# Side-chain replacements in a minibinder against the toxin HicA

The starting design was a 70-residue helical minibinder that laid its second and third helices across the strands and a neighbouring helix of the toxin HicA, from Pseudomonadota.

Target sequence: MSKLEKLLAAIRANPKAVRFEDACRVAERLGFVHKGGQGSHRAFGRADEPDLLNFQNRGGCIPPYQARQLIRMMDKYGGEDDEVSD

Starting binder: MTPEEIAKFANEAIDYYNERAKELSPEEKKAIEAFFGGQLQIVLRLALKGLVSFETLDKLYDKVEKFVNQ

Structure prediction before any mutation:
């Protein structure tokens, strides 16, 4: 299992303990780019995706709802080439 | 209608369902969560344009968090 696959599995297993830095890294690996934000907020978008991701840094972790939105994008885009290209 | 008024109406809708969450079936909660997701997407974009404060956006996300975790 690749390092990315291990990280994605960890996020799915425990959406209550997703680190802010890991959420941002995974969003970028899914093709999202930074779109803005202030303070603890960091928003990401992808040209062919109508929804933005938004992460609030709450003590180093993101709130579970935001982790679930990340997981939805992992389900949508995370299987495309990750297993082949790593 | 102003961007802040749009955010206020989103707040009121989320408050309404938070107060009544126990009365919702799992299917209804899932549908309402998706509806809130759309509202969050609108207000997030307003905040990124500087038309709604990020403090207002924080409060909306906190309320949706409460809804989905009860």
């Amino acid at each position: 299992m690749s390092k990315l696959e291990k990280l994605l599995a960890a996020i799915r297993a425990n959406p209550k303990a997703v680190r802010f830095e890991d959420a941002c890294r995974v969003a970028e690996r899914l093709g999202f780019v930074h779109k803005g934000g202030q303070g603890s907020h960091r928003a990401f978008g992808r040209a062919d995706e109508p929804d933005l991701l938004n992460f609030q840094n709450r003590g180093g972790c993101i709130p579970p709802y935001q982790a679930r939105q990340l997981i939805r994008m992992m389900d949508k885009y995370g299987g495309e080439d990750d297993e082949v290209s790593d | 209608m102003t961007p802040e008024e749009i955010a206020k109406f989103a707040n009121e809708a989320i408050d309404y369902y938070n107060e009544r969450a126990k009365e919702l079936s799992p299917e209804e909660k899932k549908a309402i969560e998706a509806f809130f997701g759309g509202q969050l997407q609108i207000v997030l974009r307003l905040a990124l344009k500087g038309l709604v404060s990020f403090e207002t956006l924080d409060k909306l996300y906190d309320k949706v968090e409460k809804f989905v975790n009860q």

On binder helix 2, Gln41, Leu44 and Arg45 gathered around target Leu52, while Leu48 covered target Gly36 and Ala43. On helix 3, Phe54, Asp58 and Asp62 faced a patch containing target His41, Gln56 and Arg58. Both helices helped enclose target Tyr65.

All structures and binding outcomes here came from prediction, and none was measured. Each variant was built on the baseline, meaning the best design up to that point. Residues belong to the binder unless marked as the target's or HicA's.

## G37Q + L57F

Gly37 in helix 2 only grazed target Tyr65, and Leu57 in helix 3 rested against target His41. With both replaced, predicted affinity decreased sharply.

Gln37 hydrogen-bonded to target Tyr65, and Phe57 reached target His41 and Asn54. However, Glu33 and Leu40 lost contact with that tyrosine, and Tyr61 with the asparagine. The added bulk may have displaced better packing than it supplied.

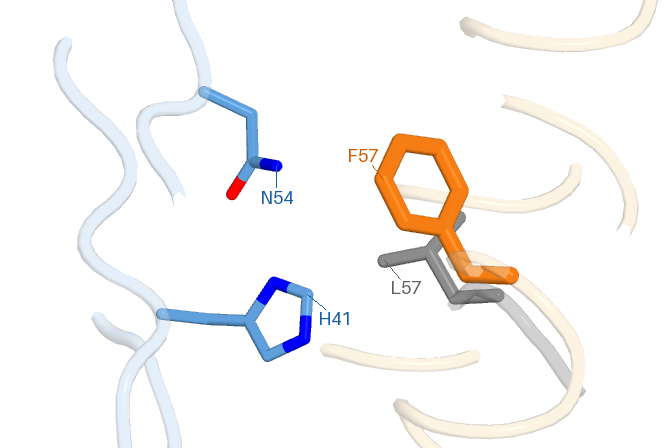
L57F beside target His41 and Asn54, with the old side chain gray, the new one orange and target residues blue. These views use one predicted model apiece and draw its polar contacts as dashes; the text goes by what most predictions agree on, which may be fewer bonds.

## A7V + V68I

Ala7 in helix 1 had no lasting contact with HicA, while Val68 near the end of helix 3 touched target Tyr65. Predicted affinity increased, and this variant became the baseline.

Ile68 kept the tyrosine contact and extended to target Arg68, which also formed a salt bridge with Glu65. Val7 stayed off the interface. The extra carbon of isoleucine plausibly improved packing at this edge, although Val7 could have contributed through the fold.

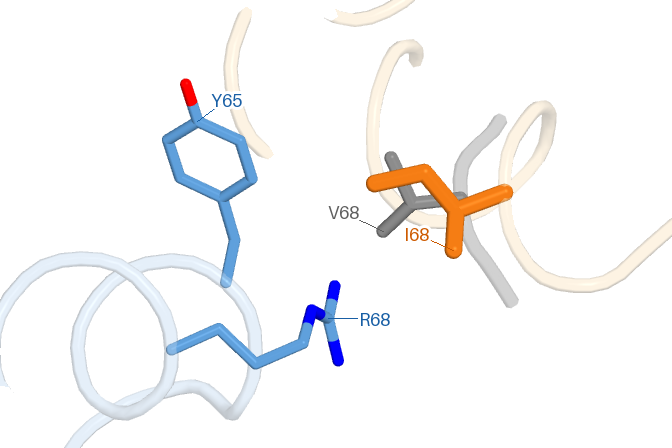
V68I with target Tyr65 and Arg68.

## L40E + V64S

Leu40 in helix 2 and Val64 in helix 3 both lay against target Tyr65. Replacing them was predicted to be very harmful.

Neither Glu40 nor Ser64 held a contact, and Glu65 lost its hydrogen bond to the backbone of target Tyr65. An aromatic ring is well served by nonpolar neighbours, and a carboxylate and a small hydroxyl probably left it poorly covered.

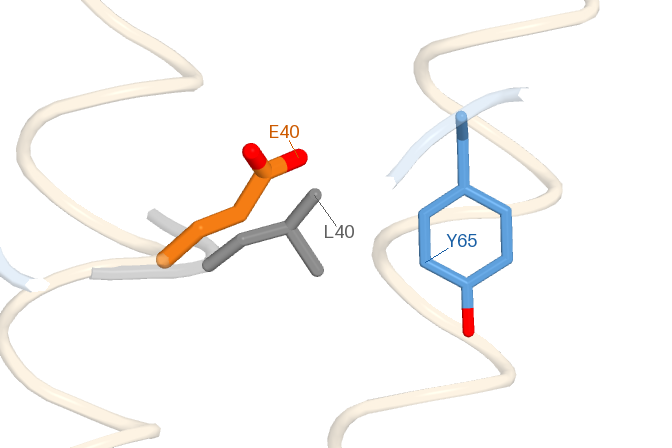
L40E near target Tyr65.

## L44N + D58F

Leu44 in helix 2 sat on target Leu52 and Asn54, and Asp58 in helix 3 hydrogen-bonded to target His41 and Gln56. This pair produced a large decrease in predicted affinity.

The binder shifted, with Phe58 spreading over target Gly36 to Gln38, His41, Ala43 and Asn54. Asn44 bonded to target Asp51, but Gln41 lost its bond to the backbone of target Leu52. The bulky ring may have pushed the helices out of register, or the polar Asn44 may have loosened them.

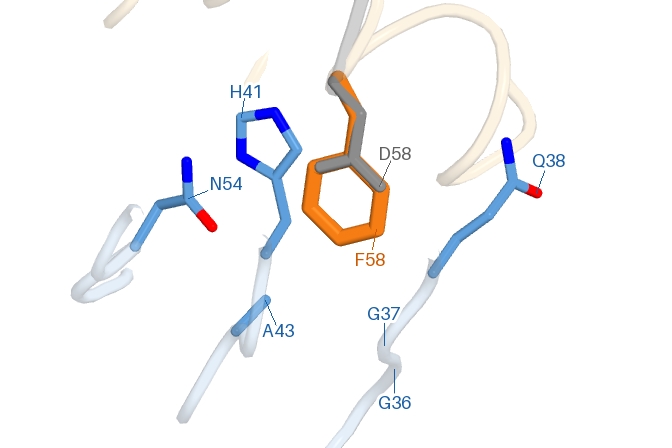
D58F among target Gly36, Gly37, Gln38, His41, Ala43 and Asn54, with the old binder overlaid on the new pose.

## L44F + E65V

Leu44 covered target Leu52 and Asn54, while Glu65 in helix 3 bonded to the backbone of target Tyr65 and paired with target Arg68. Predicted affinity fell steeply.

The variant could not be placed reliably on HicA, so there were no contacts to interpret. Crowding by phenylalanine and the loss of glutamate's polar bonds were both possible causes.

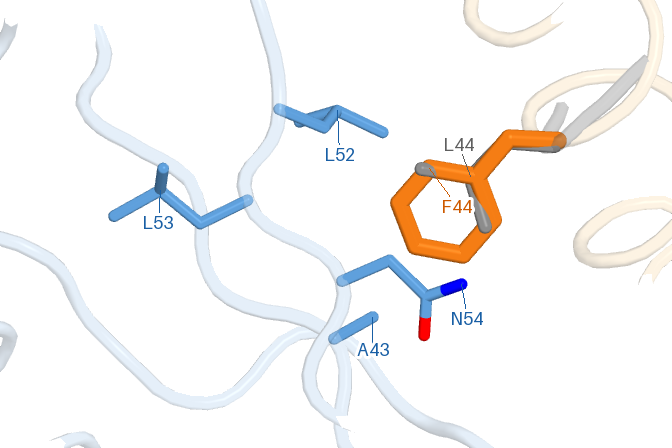
L44F with target Ala43, Leu52, Leu53 and Asn54.

## Q41K + D62Q

Gln41 in helix 2 touched target Asp51 and hydrogen-bonded to the backbone of target Leu52. Asp62 in helix 3 formed a salt bridge with target Arg58. The replacements were predicted to be strongly harmful.

Lys41 gained a salt bridge to target Asp51 but gave up the backbone bond, and Gln62 found no stable partner. Leu40 and Val64 also came away from target Tyr65. The new charge pair apparently could not make up for these losses.

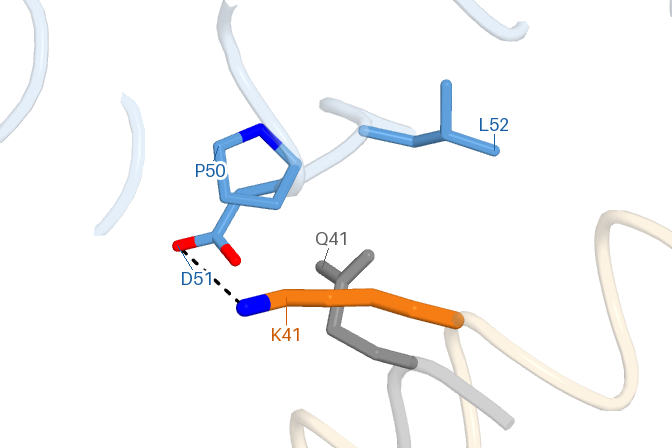
Q41K beside target Pro50, Asp51 and Leu52.

## R45H + D58E

Arg45 in helix 2 bonded to the backbone of target Pro50 and leaned on target Leu52, while Asp58 bonded to target His41 and Gln56. The pair was predicted to be harmless, though without clear benefit, so the baseline stayed.

His45 retained the leucine contact but not the backbone bond. Glu58 kept the bond to target Gln56 and exchanged target His41 for a salt bridge with target Arg58. Gains and losses may have roughly cancelled.

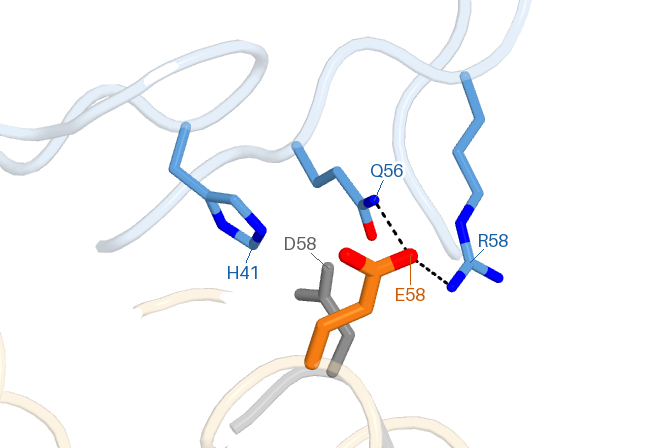
D58E with target His41, Gln56 and Arg58.

## L44K + I68L

Leu44 contacted target Leu52 and Asn54, and Ile68 contacted target Tyr65 and Arg68. A large drop in predicted affinity followed their replacement.

Lys44 paired with target Asp51 and bonded to the backbone of target Leu52, while Gln41 lost its own bond to that backbone. Leu68 reached only the tyrosine. Partly burying a lysine means stripping water from its charge, a cost the new bonds may not have repaid.

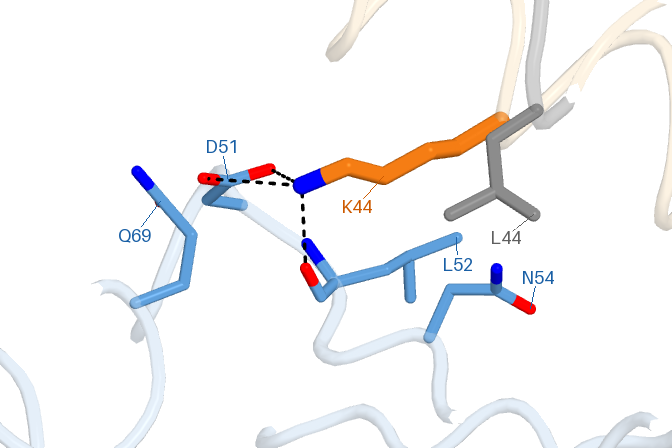
L44K with target Asp51, Leu52, Asn54 and Gln69.

## G37Y + E65Y

Gly37 lay at the fringe of target Tyr65, and Glu65 engaged that residue's backbone and target Arg68. With tyrosines at both positions, predicted affinity decreased.

Binder Tyr37 hydrogen-bonded to target Asp51 and Arg72, and binder Tyr65 to target Gln56 and Gln66. Meanwhile, Leu40 and Val64 lost their hold on HicA's own Tyr65. The new bonds seemed to be worth less than the packing and glutamate contacts they replaced.

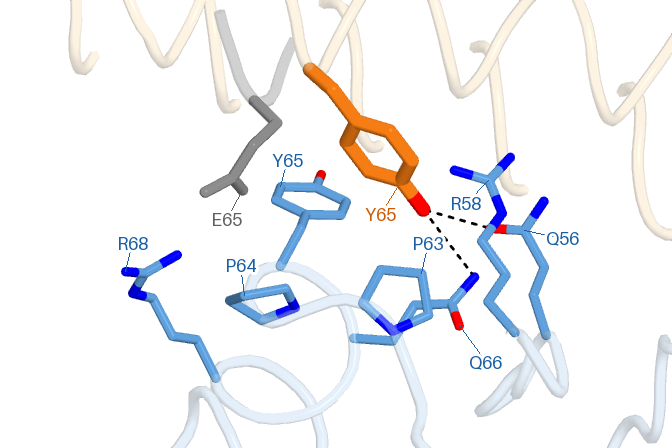
Binder E65Y amid target Gln56, Arg58, Pro63, Pro64, Tyr65, Gln66 and Arg68.

## L44K + V64M

In the baseline, Leu44 lay over target Leu52 and Asn54, and Val64 flanked target Tyr65. This combination was predicted to be very harmful.

Met64 preserved the tyrosine contact. Lys44 again engaged target Asp51 and the Leu52 backbone, adding a bond to target Gln69, and again Gln41 lost its backbone bond. The repeated pattern cast suspicion on the lysine, though it was never tested alone.

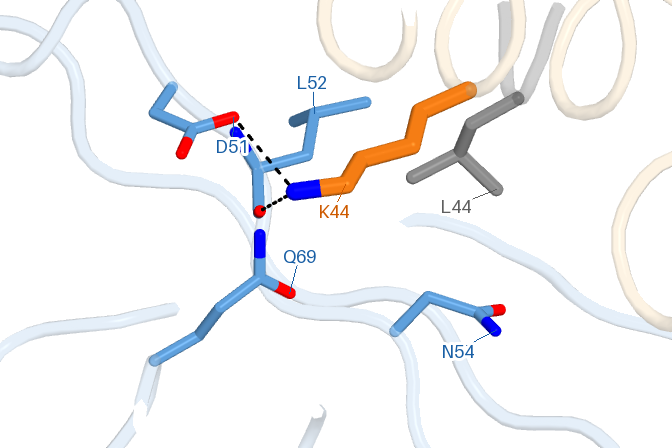
L44K in this variant, beside target Asp51, Leu52, Asn54 and Gln69.

## G37V + E65W

Gly37 made only glancing contact with target Tyr65, whereas Glu65 bonded to its backbone and to target Arg68. Predicted affinity decreased greatly.

Val37 scarcely reached HicA. Trp65 lay across target Pro63, Pro64 and Tyr65 without replacing the polar bonds, and Leu40, Tyr61 and Val64 all lost contact with that tyrosine. The large indole may have disrupted the enclosure, although a branched residue at 37 could also have interfered.

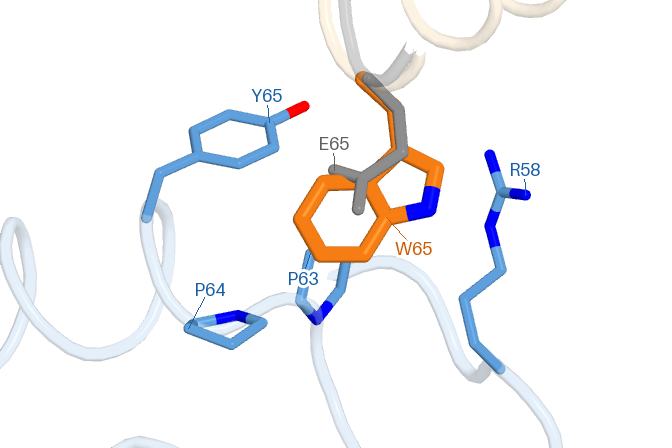
E65W near target Arg58, Pro63, Pro64 and Tyr65, with the old binder overlaid on the new pose.

## E65P + I68Q

Glu65 and Ile68 tied the end of helix 3 to target Tyr65 and Arg68. Replacing both was predicted to do severe harm.

The binder moved, and neither new residue kept a target contact. Asp62 lost its salt bridge to target Arg58, and Val64 left target Tyr65. Proline lacks the backbone amide hydrogen a helix relies on, so it likely distorted this segment, while glutamine offered less nonpolar surface than isoleucine.

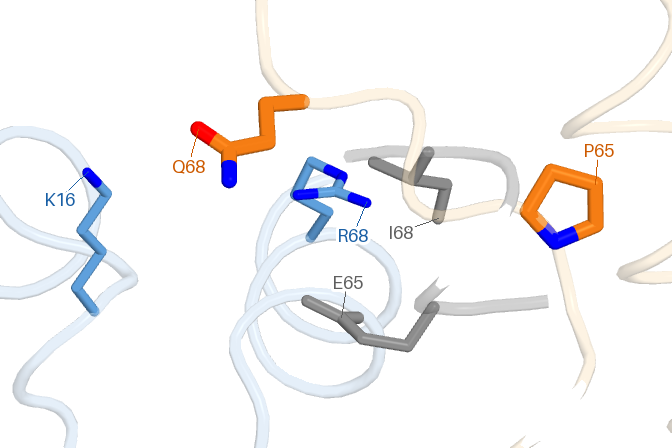
E65P + I68Q with target Lys16 and Arg68, the old binder overlaid on the new pose.

## L51E + K66E

Neither Leu51, in the loop between helices 2 and 3, nor Lys66 in helix 3 consistently touched HicA. Predicted affinity increased, and both replacements were carried forward.

The glutamates also stayed off the interface, so contacts did not explain the gain. A more negative binder may have suited the basic residues around this site, or the loop may have preferred a polar residue.

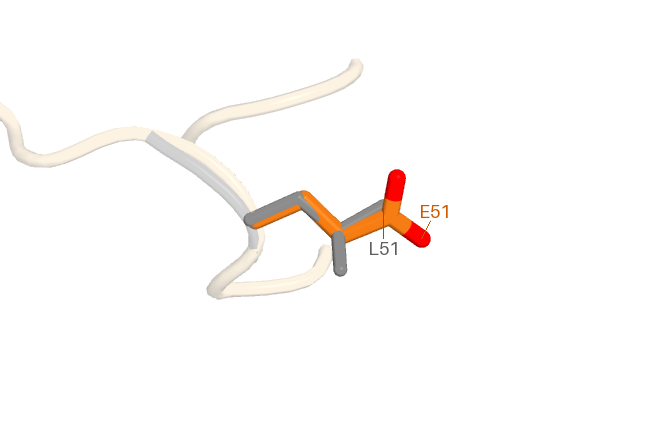
L51E, with no target residue near enough to draw.

## R45V + F54E

Arg45 engaged the backbone of target Pro50 and the side of target Leu52. Phe54 in helix 3 rested on target Gly37, Gln38 and His41. The variant was predicted to be harmful.

Val45 lost the backbone bond and hardly reached the leucine. Glu54 bonded to the backbone of target Gln38 and still touched target His41, but no longer covered target Gly37. Shorter reach at 45 and the loss of a flat ring at 54 could each have mattered.

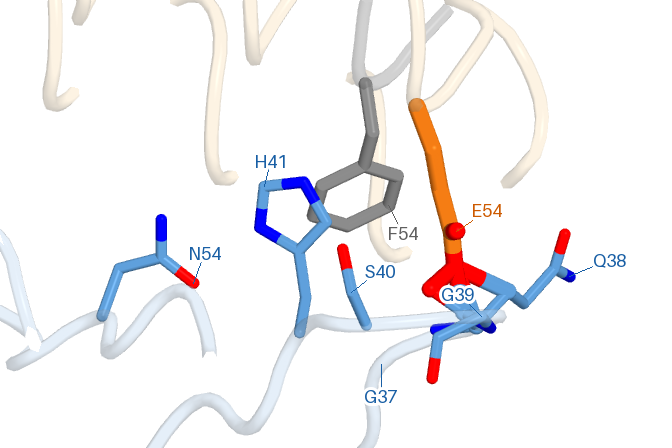
F54E beside target Gly37, Gln38, Gly39, Ser40, His41 and Asn54.

## Q39E + A47V

Gln39 and Ala47, both in helix 2, had no persistent target partners. Their replacement was predicted to be helpful, and the variant became the baseline.

Glu39 and Val47 made no steady contacts either. Elsewhere, Leu48 gained packing with target Lys35, Asp58 with target Gln56 and Tyr61 with target Asn54, while Phe54 left target Gln38. The effect was probably indirect, through helix packing or overall charge.

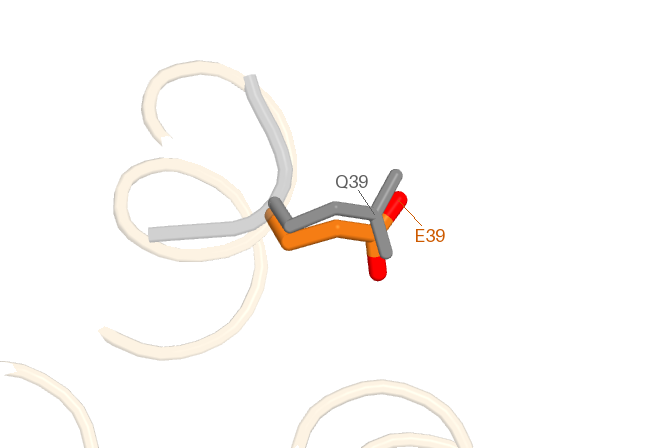
Q39E, with no target residue within drawing range.

## F54Y + D58H

Phe54 lay against target Gly37 and His41, and Asp58 hydrogen-bonded to target His41 and Gln56. Predicted affinity dropped sharply.

Tyr54 and His58 kept those same partners, so local contacts explained little. Leu48, Tyr61 and Glu65 lost packing with target Lys35, Gln66 and Tyr65, respectively. Removing a negative charge near target Arg58 was a plausible cause, consistent with the Glu58 and Phe58 variants, but the added hydroxyl at 54 could not be excluded.

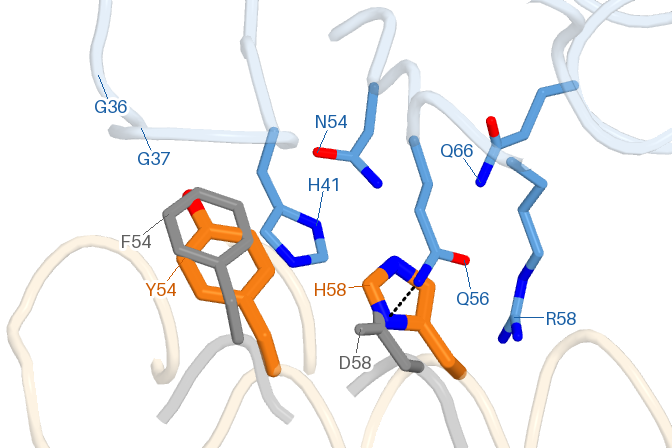
F54Y + D58H with target Gly36, Gly37, His41, Asn54, Gln56, Arg58 and Gln66.

## The resulting design and what HicA wants

The best design carried A7V + Q39E + A47V + L51E + K66E + V68I. Its predicted affinity was far higher than that of the start, and its interface was modelled with confidence.

Final binder: MTPEEIVKFANEAIDYYNERAKELSPEEKKAIEAFFGGELQIVLRLVLKGEVSFETLDKLYDKVEEFINQ

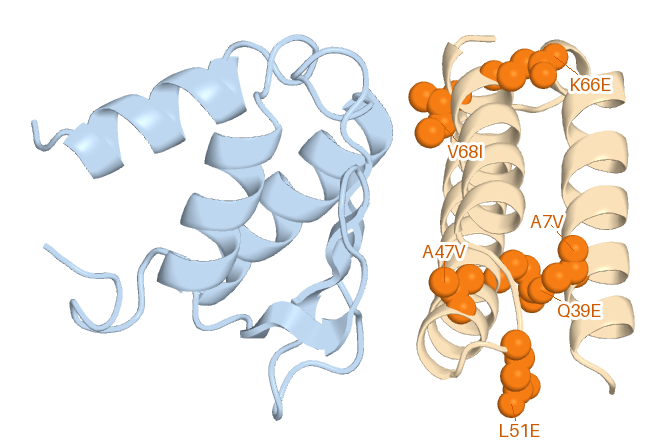
The final complex, with HicA pale blue, the binder pale orange and the side chains changed from the start as orange spheres.

Because replacements came in pairs, preferences at single positions remained inferences. The predictions favored enclosing target Tyr65 with Leu40, Tyr61, Val64 and Ile68, with Glu65 bonding to its backbone. Over HicA's strands, they favored leucine at 44, flanked by Gln41 and Arg45 as hydrogen-bond partners for the target backbone, although a variant with His45 was tolerated. Nonpolar Leu48 and aromatic Phe54 covered the target's glycine-rich stretch, and acidic residues at 58 and 62 suited the patch of target His41, Gln56 and Arg58.

The predictions disfavored variants with polar, charged or aromatic residues at 44, polar residues at 40 and 64, larger residues at 37, or no acid at 58, 62 or 65. New hydrogen bonds and salt bridges did not improve designs that gave up established contacts. What the predictions favored was an intact interface, slightly more nonpolar bulk at its edge, and glutamates and valines at positions outside it.